The starting design was an 85-residue minibinder that laid its first and third helices against a NUDIX hydrolase from Bacillaceae.

Target sequence: MKFHKPLLHHKESTVFETKSGSLFIEEKKAASVAVVVLHEGKITLVKQFRHQMAELTFELPGGGLESNEDAEQGAKRELKEETGIVAEQFTYLGKFHPQPYFINRFSHLYFTDSITSFGNQKLDEDEEIEVVHMPVSIVFKTIREGKISDGELGYALFLCQLNGFLPHK

Starting binder: GSSLERYFPALLEFLSYLVDDEELARRLAQLIMARARREFAEEERESGDDDAGRRERLFRQILAQHFYRVFESRRRADRLLRRSR

This is the structural model for those sequences.
Amino acid sequence: MKFHKPLLHHKESTVFETKSGSLFIEEKKAASVAVVVLHEGKITLVKQFRHQMAELTFELPGGGLESNEDAEQGAKRELKEETGIVAEQFTYLGKFHPQPYFINRFSHLYFTDSITSFGNQKLDEDEEIEVVHMPVSIVFKTIREGKISDGELGYALFLCQLNGFLPHK
Amino acid sequence: GSSLERYFPALLEFLSYLVDDEELARRLAQLIMARARREFAEEERESGDDDAGRRERLFRQILAQHFYRVFESRRRADRLLRRSR
Repeated sequence: MKFHKPLLHHKESTVFETKSGSLFIEEKKAASVAVVVLHEGKITLVKQFRHQMAELTFELPGGGLESNEDAEQGAKRELKEETGIVAEQFTYLGKFHPQPYFINRFSHLYFTDSITSFGNQKLDEDEEIEVVHMPVSIVFKTIREGKISDGELGYALFLCQLNGFLPHK
Repeated sequence: GSSLERYFPALLEFLSYLVDDEELARRLAQLIMARARREFAEEERESGDDDAGRRERLFRQILAQHFYRVFESRRRADRLLRRSR
């Protein structure tokens, strides 16, 4: 069963009104990727200032999929671009829908612990991203204290836990 | 046949790292596992897929979705409490 008729189109997004009166956004390019990188007991995060939120954030490396690349190719590309890290073996963790009742965006989540090299970031001129390698125990402490509240990170770490990929603390 | 109960220790351990209340962590783990098991049983009836690997991946995804609902709810409550100081 489809939603109600579309209310408006803007670029590659369409806004619908559901039968309950809520709004739902359908984006043509809904897929992103994110990667949990574990190396020597540390998880690689990207730290950046999000001007719309006026906050510093700690997030997994990742970004939107490009045309004609599959999710794993996108994960390798985004990891290298944002952190300079090259890894060869990626394990698929699953999909993450942050707001499935509001927007069709989702991420394919990957895990890797097979770093082959460390290089430099390749950021656009307007990007301010810092790479942080944070011990797993510190990541959990920071989430517990509410200083990191990113839903994607928590979800991906939980999938890693279920797969037995995280070290004991 | 693998038992879905084997994920309970991992779920409880993870929640114990996120909440500073052992009894709450245990109650949340029980709730999350019960809901995930119910949804998984419904998905199994519809699919009929008996590949052990795909079934375990499906359960982990369902379990993670129910975990996320609790995690997201707690995150929102914590933000409101901080703003109300």

The site was a largely helical, hydrophobic patch around the target's Y155, F158 and L162. From binder helix 1, Y7, L11, F14, Y17 and L18 rested on this patch and on the target's nearby F140 and I143, while E13 hydrogen-bonded to target Q161. From helix 3, L63, A64 and F67 gathered around target F158, with R60 reaching target N163 at one end and Y68 reaching target F96 at the other.

All structures and binding outcomes here are predictions, with no laboratory measurements to support them. Each round mutated the best design so far, called the reference, and was judged against it.

## Round 1: A10L and R82N

A10L and R82N together gave a predicted gain. In helix 1, A10 had offered only a backbone hydrogen bond to target Q161. Leucine kept that bond and reached target L162, plausibly covering more of the hydrophobic patch. Binder D20 also picked up a salt bridge with target R144.

Position 82, in a loop, had no lasting contact with the target as either residue. That makes L10 the likelier contributor, although it was not tested alone. Both mutations were carried forward.

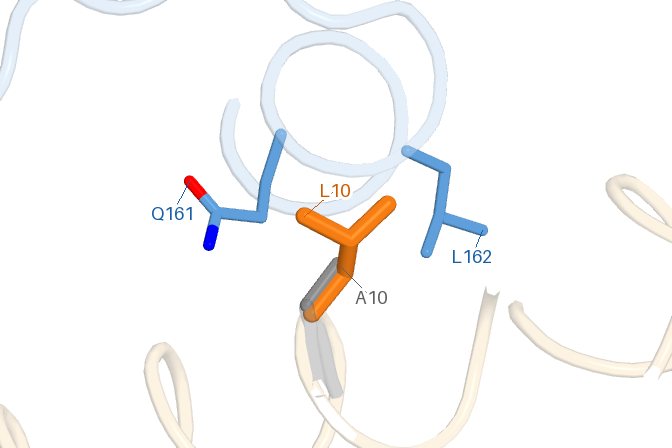
A10L beside target Q161 and L162, with the old side chain in gray, the new one in orange and target residues in blue. Each close-up shows one of several predicted models, with close polar atoms joined by dashes; the discussion ignores those that don't recur across predictions.

## Round 2: D20S and A64S

The design carrying D20S and A64S was predicted to bind far more weakly. It could not be placed reliably on the target, so the only clues were the old contacts. Loop residue D20 had paired with target R144, and A64 in helix 3 had nestled against target Y155, F158 and L159.

Serine removed the charge needed for the salt bridge at one position and brought a polar hydroxyl to hydrophobic surroundings at the other. Either could have been costly, and neither was kept.

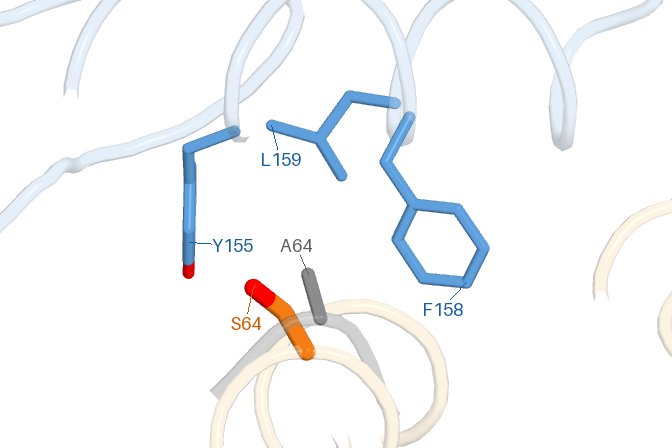
A64S with target Y155, F158 and L159, shown with the variant laid onto the earlier design's pose.

## Round 3: A64V and F67W

The calculation strongly disfavored A64V with F67W, and again produced no trustworthy binding arrangement. In the reference, both helix 3 residues had touched target F158. Valine branches close to the backbone and suits a helix less well than alanine, while tryptophan is considerably bulkier than phenylalanine. Enlarging both may have crowded a close fit. The reference stayed as it was.

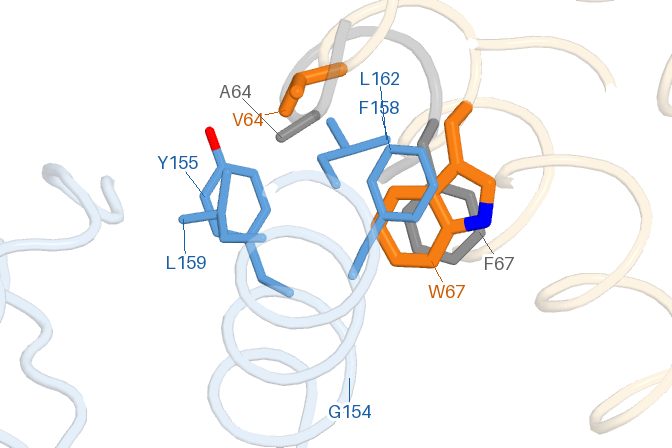
A64V and F67W near target G154, Y155, F158, L159 and L162.

## Round 4: L11M, E13K and Y17F

Combining L11M, E13K and Y17F in helix 1 brought a large predicted loss. M11 still lay against target F158. K13 gave up the glutamate's hydrogen bond to target Q161 and bonded to the backbone of target H168 instead. F17 stayed on target F140, but left K169 and made a backbone hydrogen bond to R144.

Elsewhere, binder R75 came to rest on target S149, and D20 lost its salt bridge. The disrupted polar contacts at positions 13 and 20 may explain the result, though no single mutation could be blamed. All were discarded.

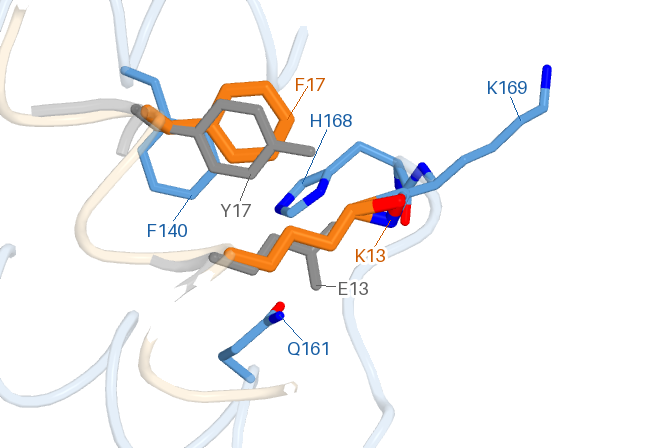
Y17F and E13K with target F140, Q161, H168 and K169.

## Round 5: R60K and F67Y

With R60K and F67Y, the binder was superior by the score. R60 had leaned on target L162 and N163, and lysine kept the L162 contact while hydrogen-bonding to N163. Its hydrocarbon stem and charged tip seemed well matched to a spot where a leucine adjoins a polar amide.

Y67 met target F158 as phenylalanine had, preserving the aromatic ring and adding a hydroxyl with no evident target partner. The contributions of these conservative helix 3 mutations could not be separated, and both entered the reference.

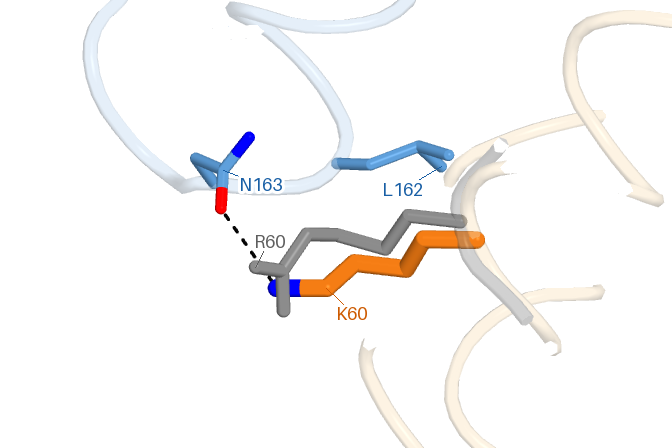
R60K beside target L162 and N163.

## Round 6: Y67L and Y68H

Predicted binding was much weaker after Y67L and Y68H. L67 still reached target F158, though without an aromatic face. Y68 had spanned target F96, P98, G151 and Y155 and hydrogen-bonded to the P98 backbone. Histidine retained that bond but no longer packed against P98 or G151.

Binder Q61 gained a hydrogen bond to the backbone of target K95, while L10 lost its bond to target Q161 and L18 slipped off target F140. The smaller side chains may have filled the site less well and unsettled helix 1 too. Both tyrosines remained in the reference.

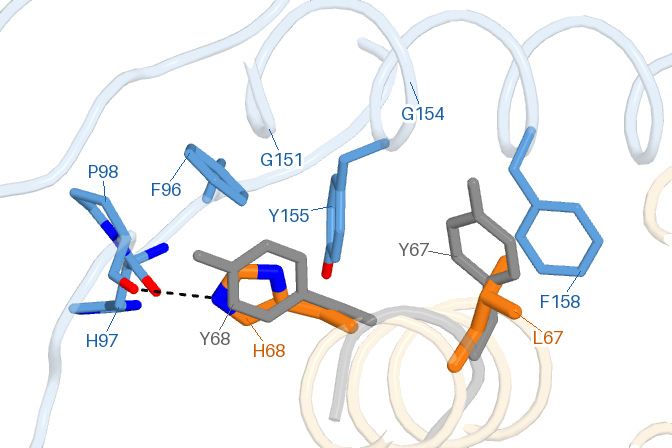
Y68H and Y67L among target residues including F96, P98, G151, Y155 and F158.

## Round 7: A64M and Y67L

A64M paired with Y67L was far inferior by the score and was dropped. The variant had no dependable placement on the target. Methionine is hydrophobic, but it may have been too long for the space alanine occupied against target Y155, F158 and L159. Losing the ring at position 67, next to target F158, was also a plausible cause, since round 6 had shared that mutation.

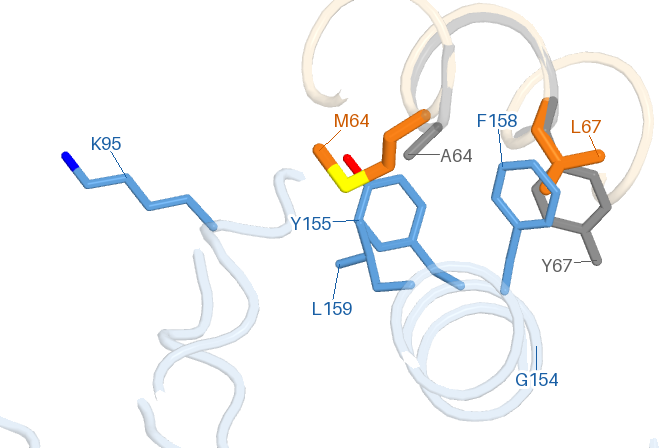
A64M and Y67L laid onto the earlier design's pose, with target K95, G154, Y155, F158 and L159.

## Round 8: S2L, Y17Q and E23A

The variant with S2L, Y17Q and E23A was predicted to bind more tightly. Only position 17 sat at the interface, as neither loop position 2 nor helix 2 position 23 engaged the target consistently before or after. Glutamine kept the tyrosine's contact with target F140, let go of K169 and formed a backbone hydrogen bond to R144. Binder Y7 meanwhile lost contact with target L162.

These contacts did not readily explain the gain, especially as the same backbone bond had appeared with F17 in round 4. All three mutations were carried forward.

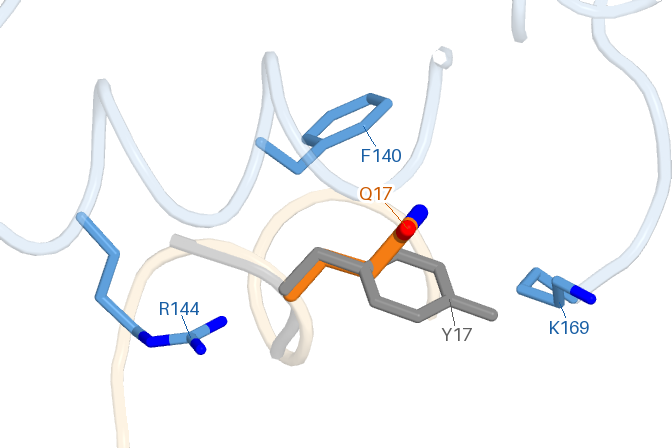
Y17Q with target F140, R144 and K169.

## Round 9: E13K and Q65L

A large predicted loss followed E13K and Q65L. K13 lay against target Q161 without the hydrogen bond that glutamate had accepted. In helix 3, Q65 had only grazed target Y155, and leucine found no stable partner.

Binder L10 also lost its backbone bond to target Q161, and Y68 drew away from target G151. Taken with round 4, this suggested that lysine was a poor substitute for an acceptor at position 13, although E13K was never tried alone. Neither mutation was retained.

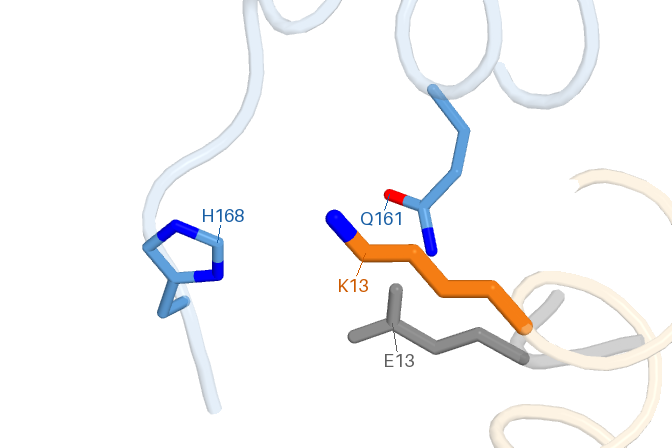
E13K near target Q161 and H168.

## Round 10: F14Y and Q61H

F14Y and Q61H were heavily disfavored by the calculation. In helix 1, Y14 preserved phenylalanine's contacts with target F140, L157, F158 and Q161 and added a hydrogen bond to the G154 backbone. Position 61 in helix 3 merely brushed target Y155 in both designs. Binder Q65 gained a hydrogen bond to that tyrosine, while Y68 lost its packing against target P98.

The contacts offered no clear reason for so large a loss. One possibility is that burying the hydroxyl cost more in lost interactions with water than its new bond repaid. The reference was unchanged.

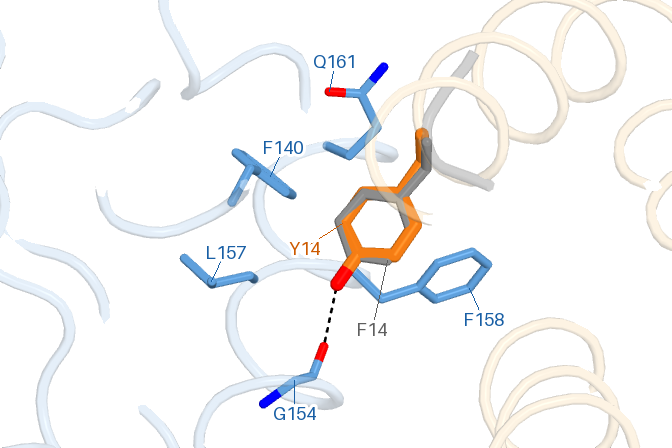
F14Y surrounded by target F140, G154, L157, F158 and Q161.

## Round 11: F14R and D20W

F14R with D20W made predicted binding far weaker. Arginine stayed near target F140, F158 and Q161 but lost L157, and it brought a charge into a mostly nonpolar site. Tryptophan at position 20 gave up both the packing and the salt bridge with target R144.

The binder shifted as well, losing the backbone bonds of L10 and Q17 and the contact between L18 and target F140. Together, the mutations appeared to unseat helix 1, and they were set aside.

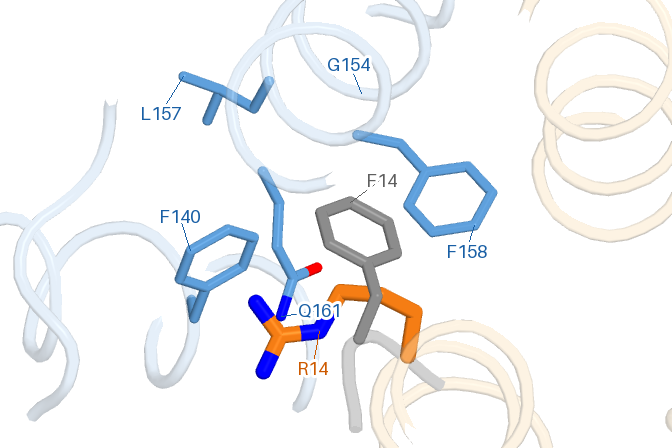
F14R with target F140, G154, L157, F158 and Q161.

## Round 12: L63I, Y68I and R79K

The helix 3 mutations L63I, Y68I and R79K left the design markedly inferior by the score. I63 still met target F158 and L162, and K79 gave up only a glancing contact with target S149.

The biggest structural change was at position 68, where isoleucine held on to target Y155 but lost F96, G151 and P98, including the backbone hydrogen bond. Binder A64 also parted from target L159. A short, branched side chain probably could not replace tyrosine's reach and hydroxyl, though L63I may have contributed. None was adopted.

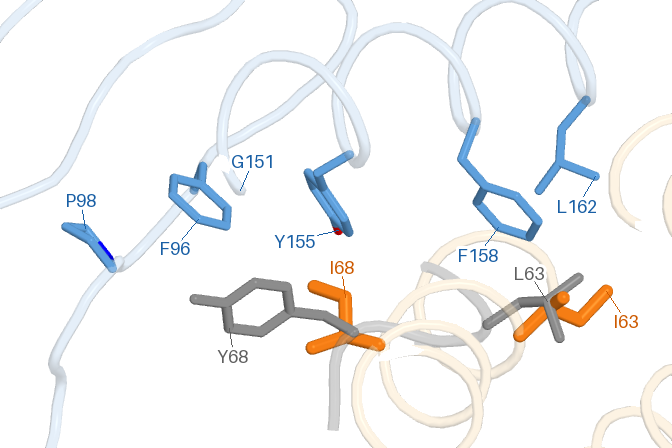
Y68I and L63I with target F96, P98, G151, Y155, F158 and L162.

## Round 13: E13H and K60S

E13H and K60S produced a steep predicted loss, with no reliable model of the complex. In the reference, E13 had hydrogen-bonded to target Q161, and K60 had lain along target L162 while bonding to N163. Serine was probably too short to do lysine's job, and histidine differs from glutamate in both shape and charge. The reference kept E13 and K60.

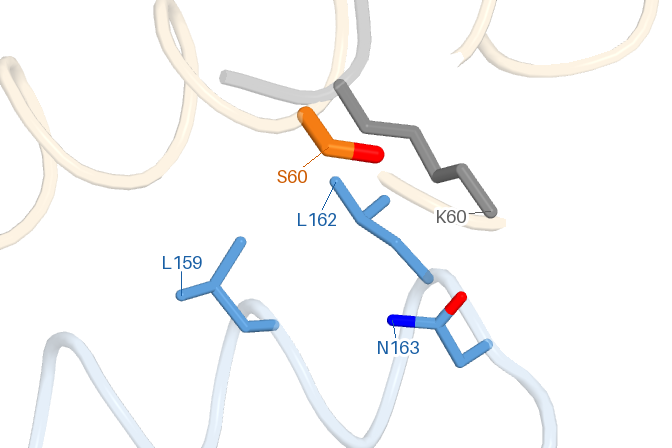
K60S with target L159, L162 and N163, with the variant superimposed on the earlier design's pose.

## Round 14: L63I and R75N

With L63I and R75N, the binder was predicted to bind much more weakly. L63 had bridged target F158 and L162, whereas isoleucine here touched only F158. Farther along helix 3, R75 had skimmed target I143, I148 and S149, and asparagine made no persistent contact.

Moving the branch point at position 63 may have worsened the fit. However, I63 had reached target L162 in round 12, so that lost contact was at best a partial explanation. Both mutations were left behind.

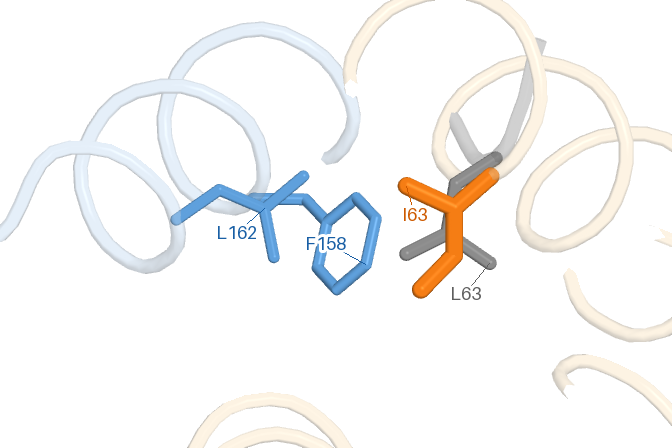
L63I beside target F158 and L162.

## Round 15: Q65E and R79I

Predicted binding was essentially unchanged by Q65E and R79I. Position 65 remained at the fringe of target Y155, while I79 settled against target G146 and S149, where arginine had only brushed S149.

Binder R75 gained packing against target I143, and R76 bonded to the backbone of target S149, but Y68 lost its packing with target P98. The additions at the edge may have been worth little, or may have been offset by that loss. The reference was not replaced.

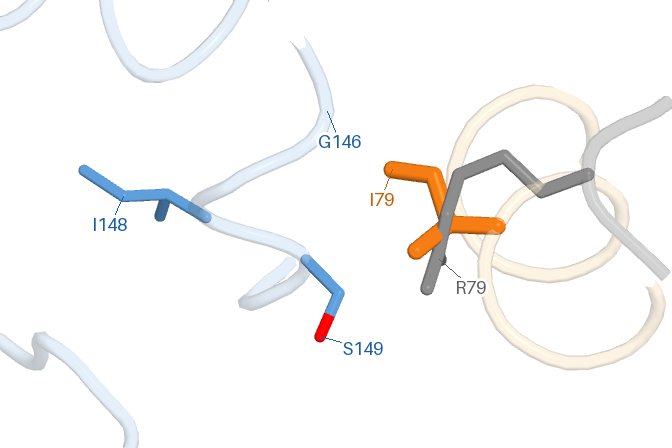
R79I near target G146, I148 and S149.

## The final design and what the target wants

The best design came from round 8 and carried S2L, A10L, Y17Q, E23A, R60K, F67Y and R82N. It was far superior to the start by the score, and its interface was predicted with confidence.

Final binder: GLSLERYFPLLLEFLSQLVDDEALARRLAQLIMARARREFAEEERESGDDDAGRRERLFKQILAQHYYRVFESRRRADRLLNRSR

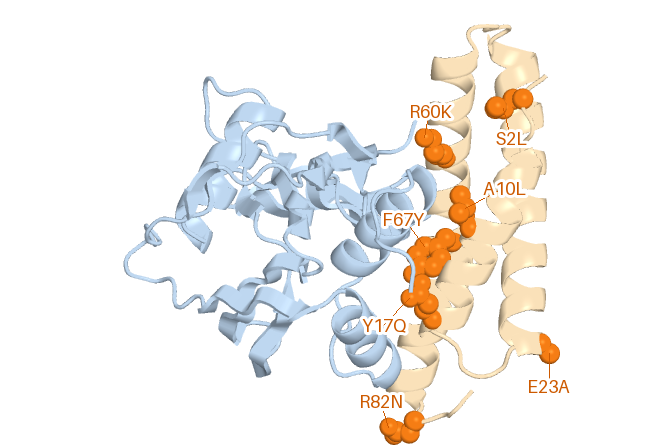
The whole final complex, with the target in pale blue, the binder in pale orange and side chains that differ from the start as orange spheres.

The predictions favored a close hydrophobic fit around target F158, built from binder L11, F14, L63, A64 and an aromatic ring at 67, with L10 and L18 extending the cover to target L162 and I143. They also favored tyrosine at 68, which could both lie against target F96 and Y155 and bond to the P98 backbone. Around this core, the preferred polar residues were E13 for target Q161, an acidic D20 for target R144, and a long, basic K60 for target L162 and N163, with Q17 beside target F140.

Because mutations always came in groups, the cautions about individual positions are inferences. The calculation disfavored designs that added a hydroxyl or charge at binder position 14, enlarged A64, put isoleucine at 63, shrank the aromatic side chains at 67 and 68, or removed the acids at 13 and 20. New hydrogen bonds and extra contacts at the edge were not enough to ensure a predicted gain, and the designs that advanced all kept both the hydrophobic core and the charged residues around it.